# Designing a minibinder against SinR

The target was the HTH-type transcriptional regulator SinR from Actinomycetes.

Target sequence: MTSLVRALRRERGLTLEELGSRTGLTKSYLSKVEREHSTPSVSVAIRIAQALEVDVSRLFTNDAHESRVVVDRGADEWDDSKFHALSTEMLGKIMTPFLASPSTEFAEHRSSHEGQEFVFVHRGSIELQCEDVSYVLDEGDSAYLDATRTHRIRRTSKTPALVVIIAAT

Starting binder sequence: SSEEEDKKLIKELLLERLDKLIEKYRKNFFKKDDPKAEKFLKKFKEKFKEKIEEIVKETSALKDALIKFQKVAAEYTFLLIYGPN

Structure prediction before any mutation:
């Protein structure tokens, strides 16, 4: 957190004195926060994020001290929920990965949203429909799409399909 | 207490975050003038508020609360993209 505060402050062109004025914290205290790797209190963290005009999760992203790996263990639980969000312990992700087991029927509505999606079929087979064009994807196949194009998926195999989906916005 | 004050601040933050998420959903996942959008988003907001209450009961640590919020939000995002109507 602490080195991220200094980087964000400098990006906005603020001195420690100016940040102190905006947060109601002393220059001395803020200097300590920027140098130390300890987590400030909830109130302090929120006040700093507001003063920097950033989302508070930015104070926990891109740990400047060390790369962090978040590991999800892939037990046989993927069938339980028909979908499972992956790597949810990592804040500030650019990619949002899911593991899904789609049903045999398309949803009634078609999805369209900003960003891009990548789809990889780990098991079984699916049909990906994009702007009225259908693509049958078998095990090992993948697709990359502009998510603003309308799209939806369904299972085409007799056995459950397992699909990795990554959304990026 | 300090713990109760922290939970209150976290709850207020998560409620603001939910409002922003709802606006993002309105823009990104519904056509303009979709007559069902507001009814769906209202029900979604009510359900998510219940999850926020659970989160602040479970923790007073800001990072943990943000992680728990993200888990709930990811589930609903997937449902909006690929779930039933």
């Amino acid at each position: 957190m602490t080195s991220l505060v200094r980087a964000l402050r400098r990006e906005r062109g603020l001195t420690l004195e100016e940040l102190g004025s905006r947060t109601g914290l002393t220059k001395s205290y803020l200097s300590k926060v920027e140098r130390e790797h300890s987590t400030p209190s909830v109130s302090v963290a929120i006040r700093i994020a507001q003063a920097l005009e950033v989302d508070v999760s930015r104070l926990f992203t891109n740990d400047a001290h060390e790369s962090r790996v978040v590991v999800d263990r892939g037990a046989d639980e993927w069938d339980d929920s028909k979908f499972h969000a992956l790597s949810t312990e990592m804040l500030g992700k650019i990619m949002t990965p899911f593991l899904a087991s789609p049903s045999t029927e398309f949803a009634e509505h078609r999805s369209s949203h900003e960003g891009q999606e990548f789809v990889f079929v780990h098991r079984g087979s699916i049909e990906l429909q994009c702007e009225d064009v259908s693509y049958v994807l078998d095990e090992g196949d993948s697709a990359y799409l502009d998510a603003t194009r309308t799209h939806r998926i369904r299972r085409t195999s007799k056995t459950p399909a397992l699909v990795v989906i990554i959304a990026a916005t | 207490s300090s713990e109760e004050e922290d939970k209150k601040l976290i709850k207020e933050l998560l409620l603001e975050r939910l409002d922003k998420l709802i606006e993002k959903y309105r823009k990104n996942f519904f056509k303009k003038d979709d007559p069902k959008a507001e009814k769906f988003l209202k029900k979604f907001k009510e359900k998510f508020k219940e999850k926020i209450e659970e989160i602040v009961k479970e923790t007073s640590a800001l990072k943990d609360a943000l992680i728990k919020f993200q888990k709930v939000a990811a589930e609903y995002t997937f449902l909006l993209i690929y779930g039933p109507n």

All complexes described here were computed, and every binding outcome is a prediction from them rather than a measurement.

## Contacts with the target's loops and strands

The first design made the substitution K71E in binder helix 3, where lysine had packed on target T88. Predicted outcome: no change in affinity. Glutamate kept the packing and added a hydrogen bond to T88, suggesting that this loop tolerated either charge. The starting binder remained the running best.

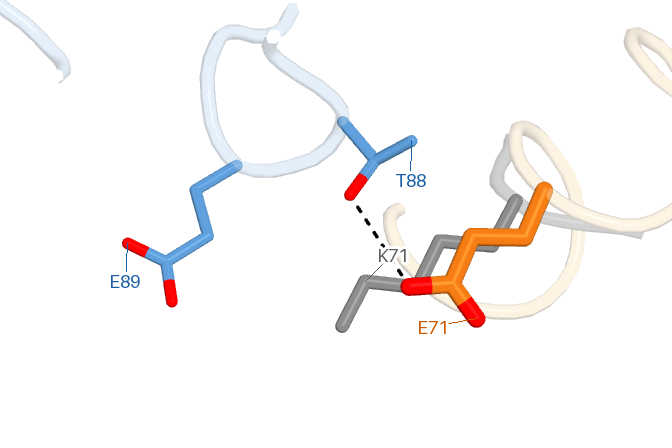
K71E near target T88 and E89, with the old side chain in gray, the new one in orange and target residues in blue. Only one of the repeated predictions is pictured each time, with dashes for its possible hydrogen bonds; the description keeps to bonds found in a majority of the models.

The next design combined F78H, L80F and Y82W in helix 3. Binder F78 had packed on target F83, F98 and A100, and L80 had made a backbone hydrogen bond to H109. Binder Y82 had hydrogen-bonded to target E117 and packed on H151, I153 and I165. From what the model said, the combination likely had no effect on binding. Histidine kept only F83, phenylalanine had no lasting contact, and tryptophan kept I153 and I165. A new salt bridge from binder K71 to target E89 may have offset these losses. The set was dropped.

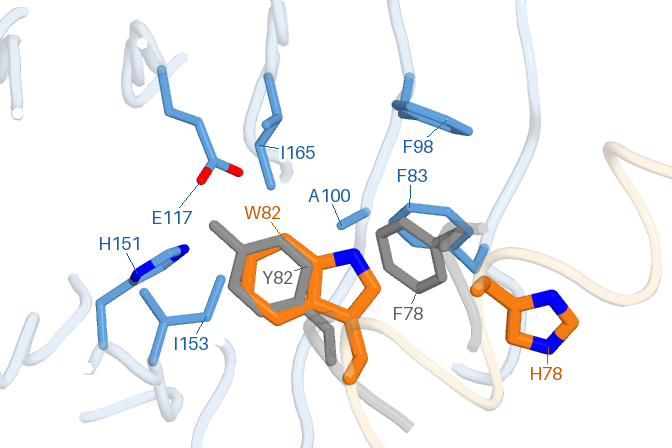
Y82W and F78H among target F83, F98, A100, E117, H151, I153 and I165.

N28R changed a helix 1 residue that had only grazed target S112, H113 and E114. When it came to this substitution, predicted binding stayed where it was. Arginine hydrogen-bonded to target S111 and packed on H113, but binder F78 lost target F98, among other shifts. Gains and losses may have balanced, and N28 was retained.

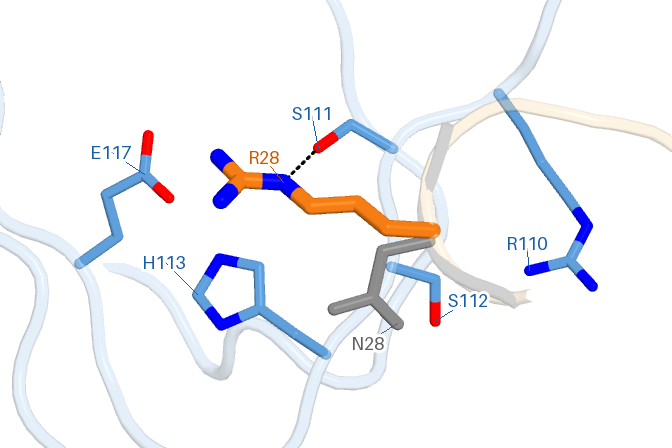
N28R near target S111, S112 and H113, with the old binder laid onto the new pose.

I81T replaced a helix 3 isoleucine that had rested on target S111 and H113. The predicted outcome was essentially unchanged affinity. The smaller, more polar threonine kept only S111, so isoleucine's contact with H113 probably contributed little. The substitution was not kept.

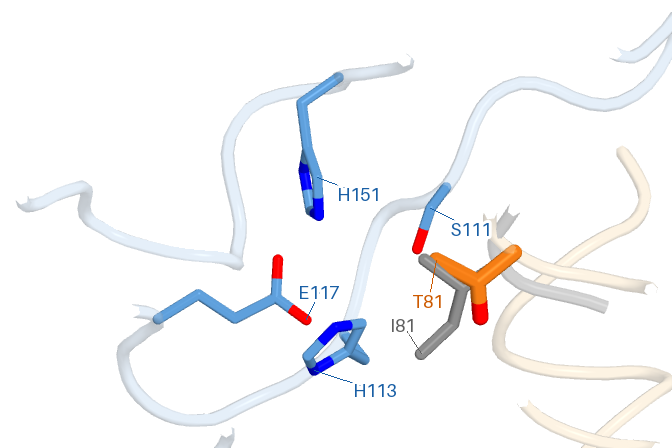
I81T beside target S111, H113, E117 and H151.

F29L removed a helix 1 aromatic ring that had packed on target H113. According to the model, it likely made no difference to binding. Leucine lay against target S111 instead, suggesting that this loop accepted either hydrophobic side chain. The running best was unchanged.

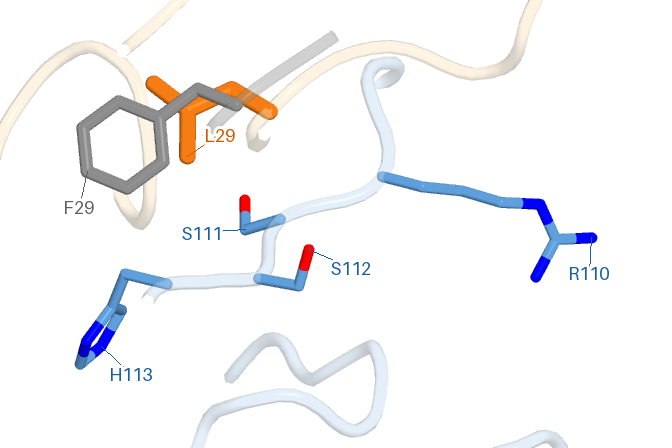
F29L beside target R110, S111, S112 and H113.

## The target's helical patch and F83

L62W enlarged a helix 3 residue that had packed on target F60. With this substitution, predicted binding got worse. Tryptophan kept F60 and reached target V42, but binder L66 lost its packing on target V56 and F60. The bulky ring probably displaced a useful neighbor, and L62 stayed.

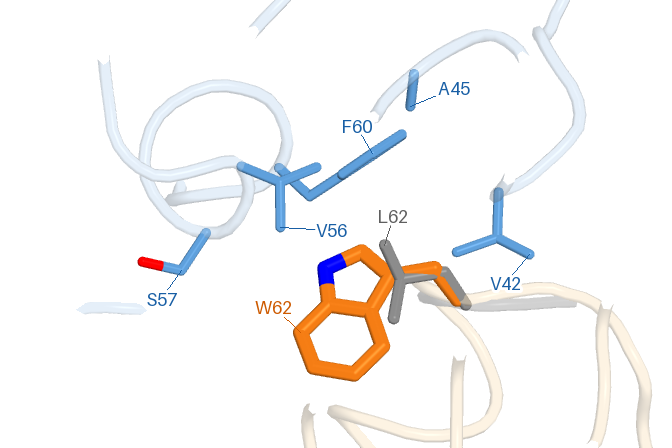
L62W among target V42, A45, V56, S57 and F60.

L79M altered a helix 3 leucine that had leaned on target F83. Predicted outcome: about the same affinity. Methionine only brushed F83, which binder E75 and F78 also covered, so the contact may have been redundant. The substitution was set aside.

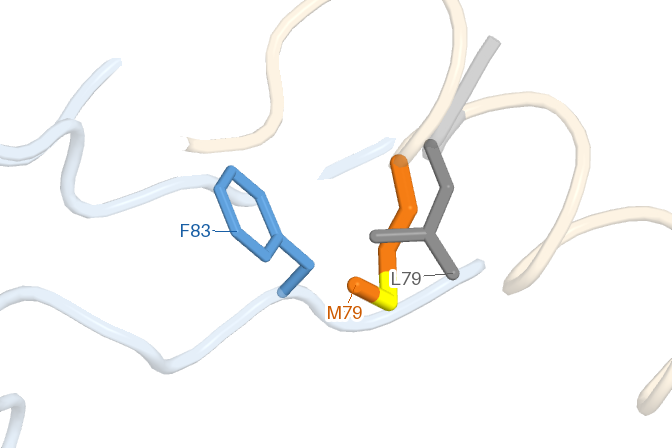
L79M next to target F83.

R17N replaced the helix 1 arginine that had formed a salt bridge with target D55. The model indicated that this likely left binding unaffected. Asparagine scarcely reached D55, while binder L62 gained packing on target V56. The salt bridge appeared dispensable, perhaps because water competes well for charges at an interface's edge. The starting binder remained the running best.

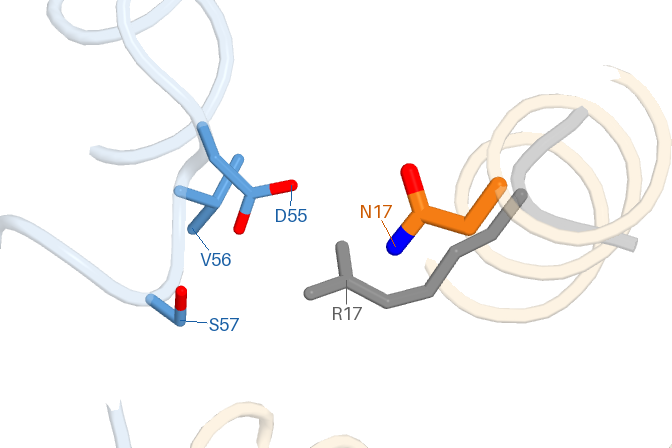
R17N near target D55, V56 and S57.

R17Y, L66K and Q70S came together. Binder R17 had paired with target D55; in helix 3, L66 had packed on target V56, S57, F60 and L91, and Q70 had hydrogen-bonded to the backbone of T88 and M90. For this trio, computed binding got worse. Tyrosine hydrogen-bonded to D55, lysine formed a salt bridge with D55 and kept only the S57 packing, and serine hardly reached the target. Lost hydrophobic burial and backbone bonds were both plausible causes, though this design could not separate them. It was dropped.

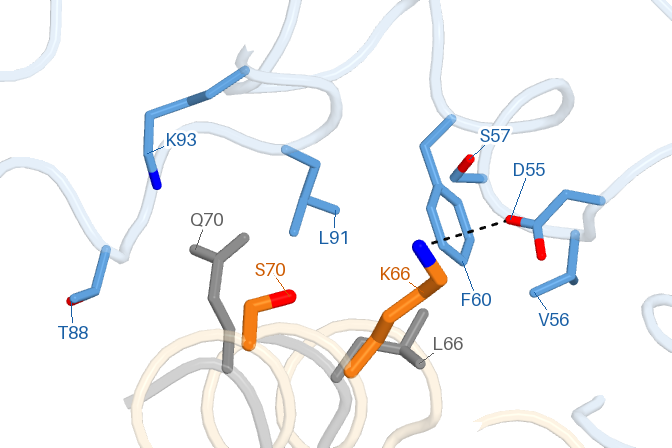
L66K and Q70S near target D55, V56, F60, T88 and L91.

## The middle and end of helix 3

A74D, E75K and F78Y were tried as a group. Binder A74 had lightly touched target A85 and F98, E75 had packed on F83, and F78 on F83, F98 and A100. The predicted outcome was no appreciable change in affinity. Aspartate formed a salt bridge with target K93 and packed on T96, while lysine and tyrosine preserved the old packing. Binder Q70 lost its bonds to the target backbone. The contacts did not settle each substitution's share, and the group was not adopted.

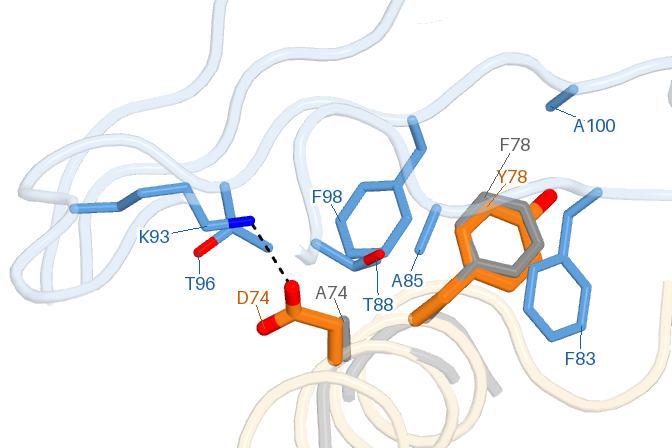
F78Y and A74D near target F83, K93, T96, F98 and A100.

A74D was then made alone, again replacing the alanine that had skimmed target A85 and F98. From what the model said, it likely enhanced binding. Aspartate again paired with target K93 and packed on T96, probably supplying a complementary charge where alanine had offered little. Binder Q70 lost the same bonds as before, so E75K, F78Y or both had apparently masked the benefit. This design became the running best.

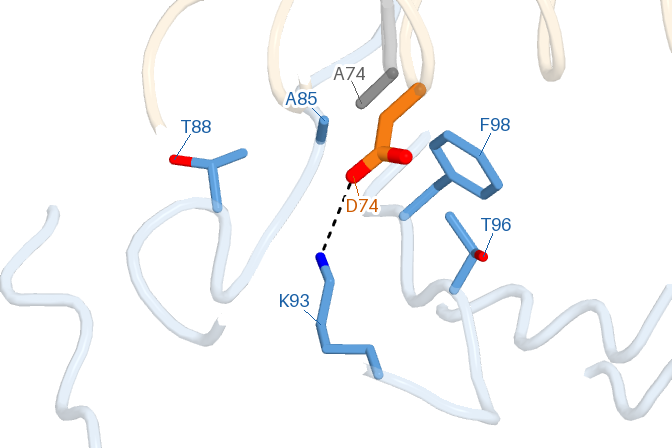
A74D among target A85, T88, K93, T96 and F98.

L66D, I67L and Y82Q followed. Binder L66 had covered the target patch around V56, F60 and L91, and I67 had packed on E89 and L91. Binder Y82 had hydrogen-bonded to target E117 and packed on E117, H151, I153 and I165. When it came to these substitutions, predicted binding got far worse. Leucine preserved the contacts at 67, but aspartate kept only L91, and glutamine left the tyrosine's site for target F83. Weakening two separate anchors probably explained the large loss, though neither was isolated here. None was carried forward.

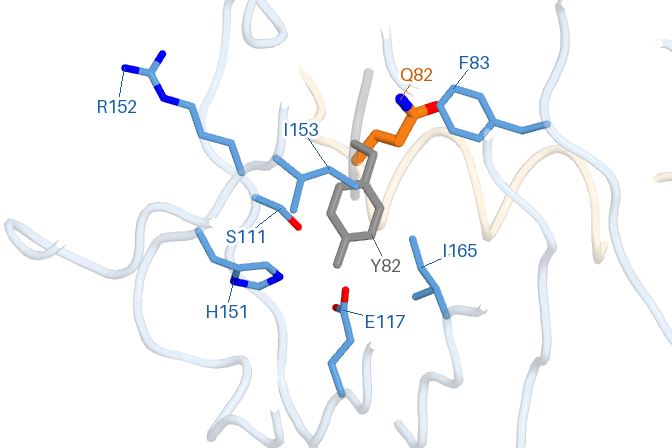
Y82Q with target F83, E117, H151, I153 and I165.

## The D55 edge and the aromatic face

R17M replaced the helix 1 arginine paired with target D55. Predicted outcome: a gain of affinity. Methionine made no persistent target contact, while binder N28 engaged target E114 and binder L62 packed on V56. That L62 contact had also appeared with the neutral R17N, so the contacts did not clearly explain the gain, which may have been indirect. R17M joined A74D in the running best.

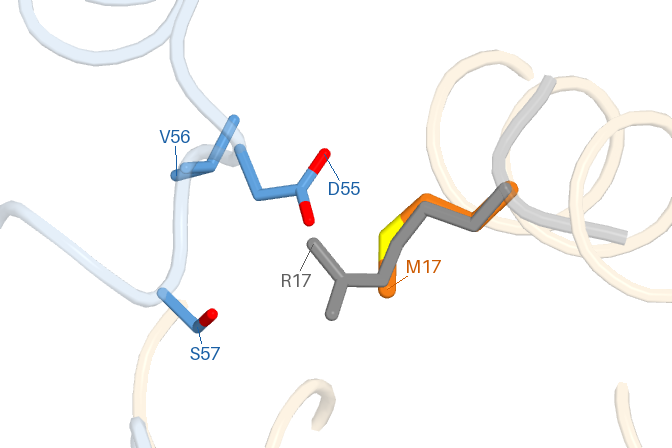
R17M near target D55, V56 and S57.

The next design carried E46K in helix 2 with Y76F and F78W in helix 3. Binder E46 and Y76 had no regular target contacts, while F78 had packed on target F83, F98 and A100. The model suggested that the combination likely diminished binding. Positions 46 and 76 still lacked contacts. Tryptophan added target I165, but binder L79 lost F83 and binder N28 lost E114. The larger ring may have shifted the pose, although effects of the other substitutions on the fold could not be excluded. The design was discarded.

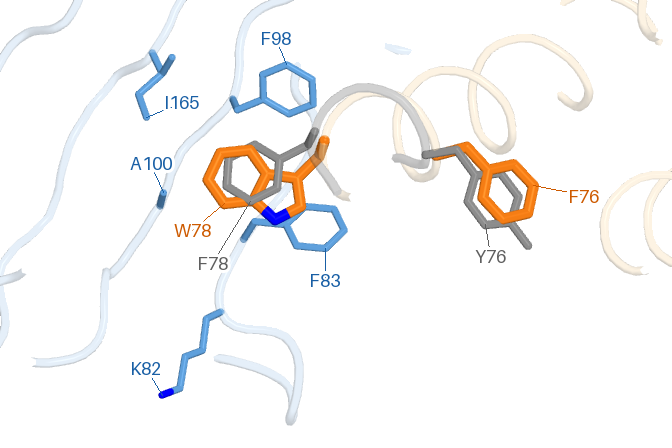
F78W and Y76F, with target F83, F98, A100 and I165.

V72T, Y76F and I81M all lay in helix 3. Binder V72 and Y76 had no stable target contacts, while I81 had packed on target H113 and made a backbone hydrogen bond to S111. With these substitutions, predicted binding got better. Methionine kept those contacts and also reached target F98, E117 and A167, while binder Y82 gained target R152. Positions 72 and 76 stayed clear of the target. A long, flexible side chain filling spare space was a plausible explanation, but I81M was never tested alone. All three entered the running best.

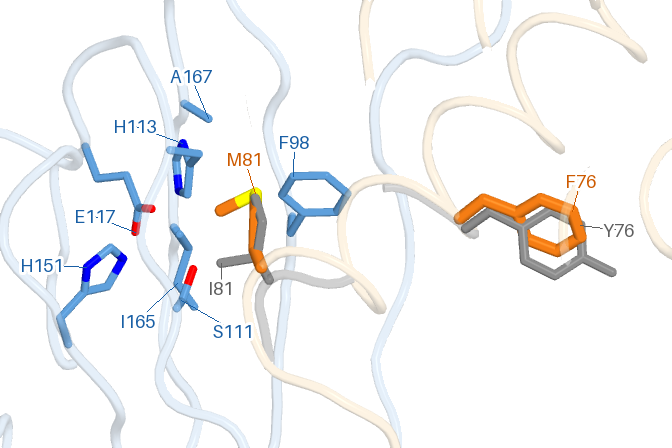
I81M and Y76F, with target F98, S111, H113, E117 and A167.

## The binder's tail and the F60 patch

N85T changed the binder's terminal residue, which by then only grazed target S81, S103 and A107. The predicted outcome was much the same affinity. Threonine merely brushed target K82 and S103, suggesting that this loose end contributed little. N85 was retained.

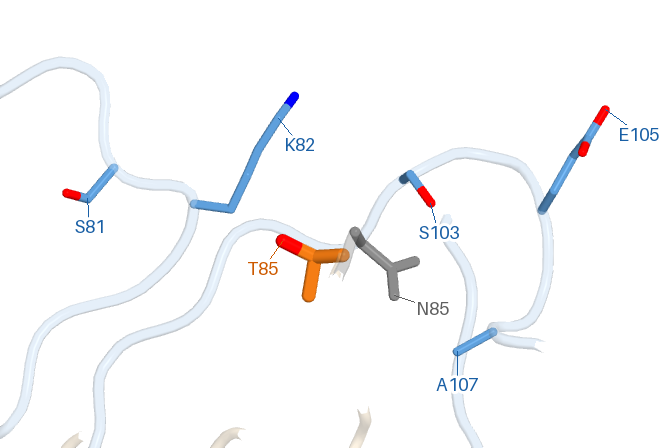
N85T near target S81, K82, S103 and A107.

L66K was made alone, replacing the helix 3 leucine packed on target V56, F60 and L91. By the model's account, it likely diminished binding greatly. Lysine still touched F60 and L91 and hydrogen-bonded to the S57 backbone, but lost V56. Binder L13, L62 and K63 also lost packing on target I46, V56 and F60, respectively. A charge in this hydrophobic cluster probably loosened it, consistent with both earlier designs that charged position 66. Leucine stayed.

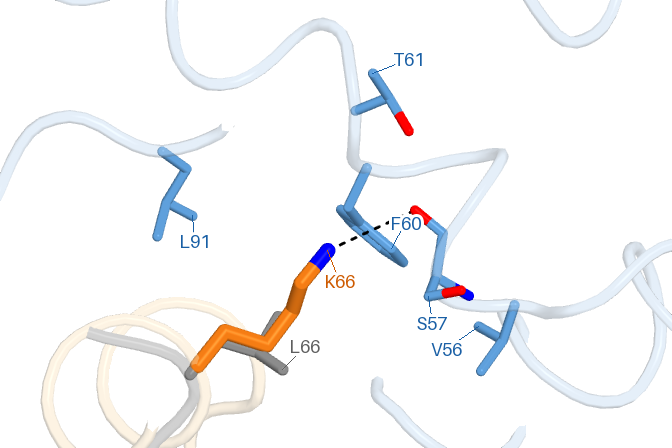
L66K among target V56, S57, F60, T61 and L91.

## What SinR wants from a binder

The overall best design carried R17M, V72T, A74D, Y76F and I81M. Its modeled interface was confident, and it was predicted to bind far better than the start.

Final binder sequence: SSEEEDKKLIKELLLEMLDKLIEKYRKNFFKKDDPKAEKFLKKFKEKFKEKIEEIVKETSALKDALIKFQKTADEFTFLLMYGPN

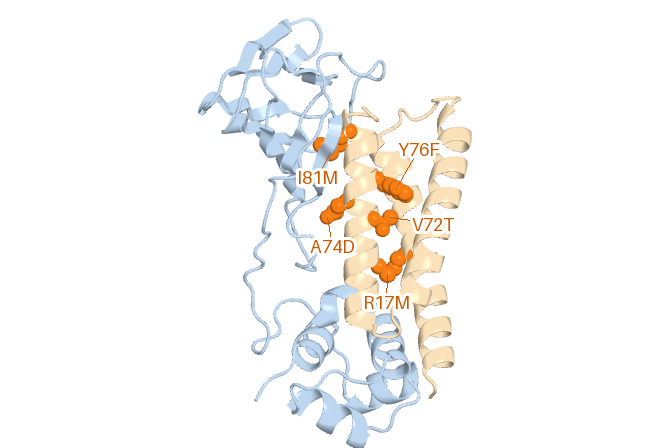
The final complex, with the target in pale blue, the binder in pale orange and side chains that differ from the start as orange spheres.

The predictions favored hydrophobic coverage of the target's helical patch at V42, I46, V56 and F60, supplied by binder L9, I10, L13, L62 and L66. Leucine suited both 62 and 66; tryptophan at 62 and charge at 66 were best avoided.

Midway along helix 3, the predictions favored aspartate at binder 74, opposite target K93. In the final model, binder I67 packed on target L91, and Q70 again hydrogen-bonded to the backbone of T88 and M90.

On the target's strands, the best design placed phenylalanine at binder 78 against target F83 and F98, flexible methionine at 81 reaching A167, and tyrosine at 82 against E117, I153 and I165. Tryptophan at 78 and glutamine at 82 appeared only in poorer combinations, so the evidence against them was less direct.

Binder positions 28, 29, 71, 79 and 85 tolerated the substitutions tried. At 17 the predictions favored methionine, with binder K20 pairing with target D55 in the final model. Extra polar contacts alone did not reliably improve predicted binding, and the designs that fared best preserved the hydrophobic packing at both ends of helix 3.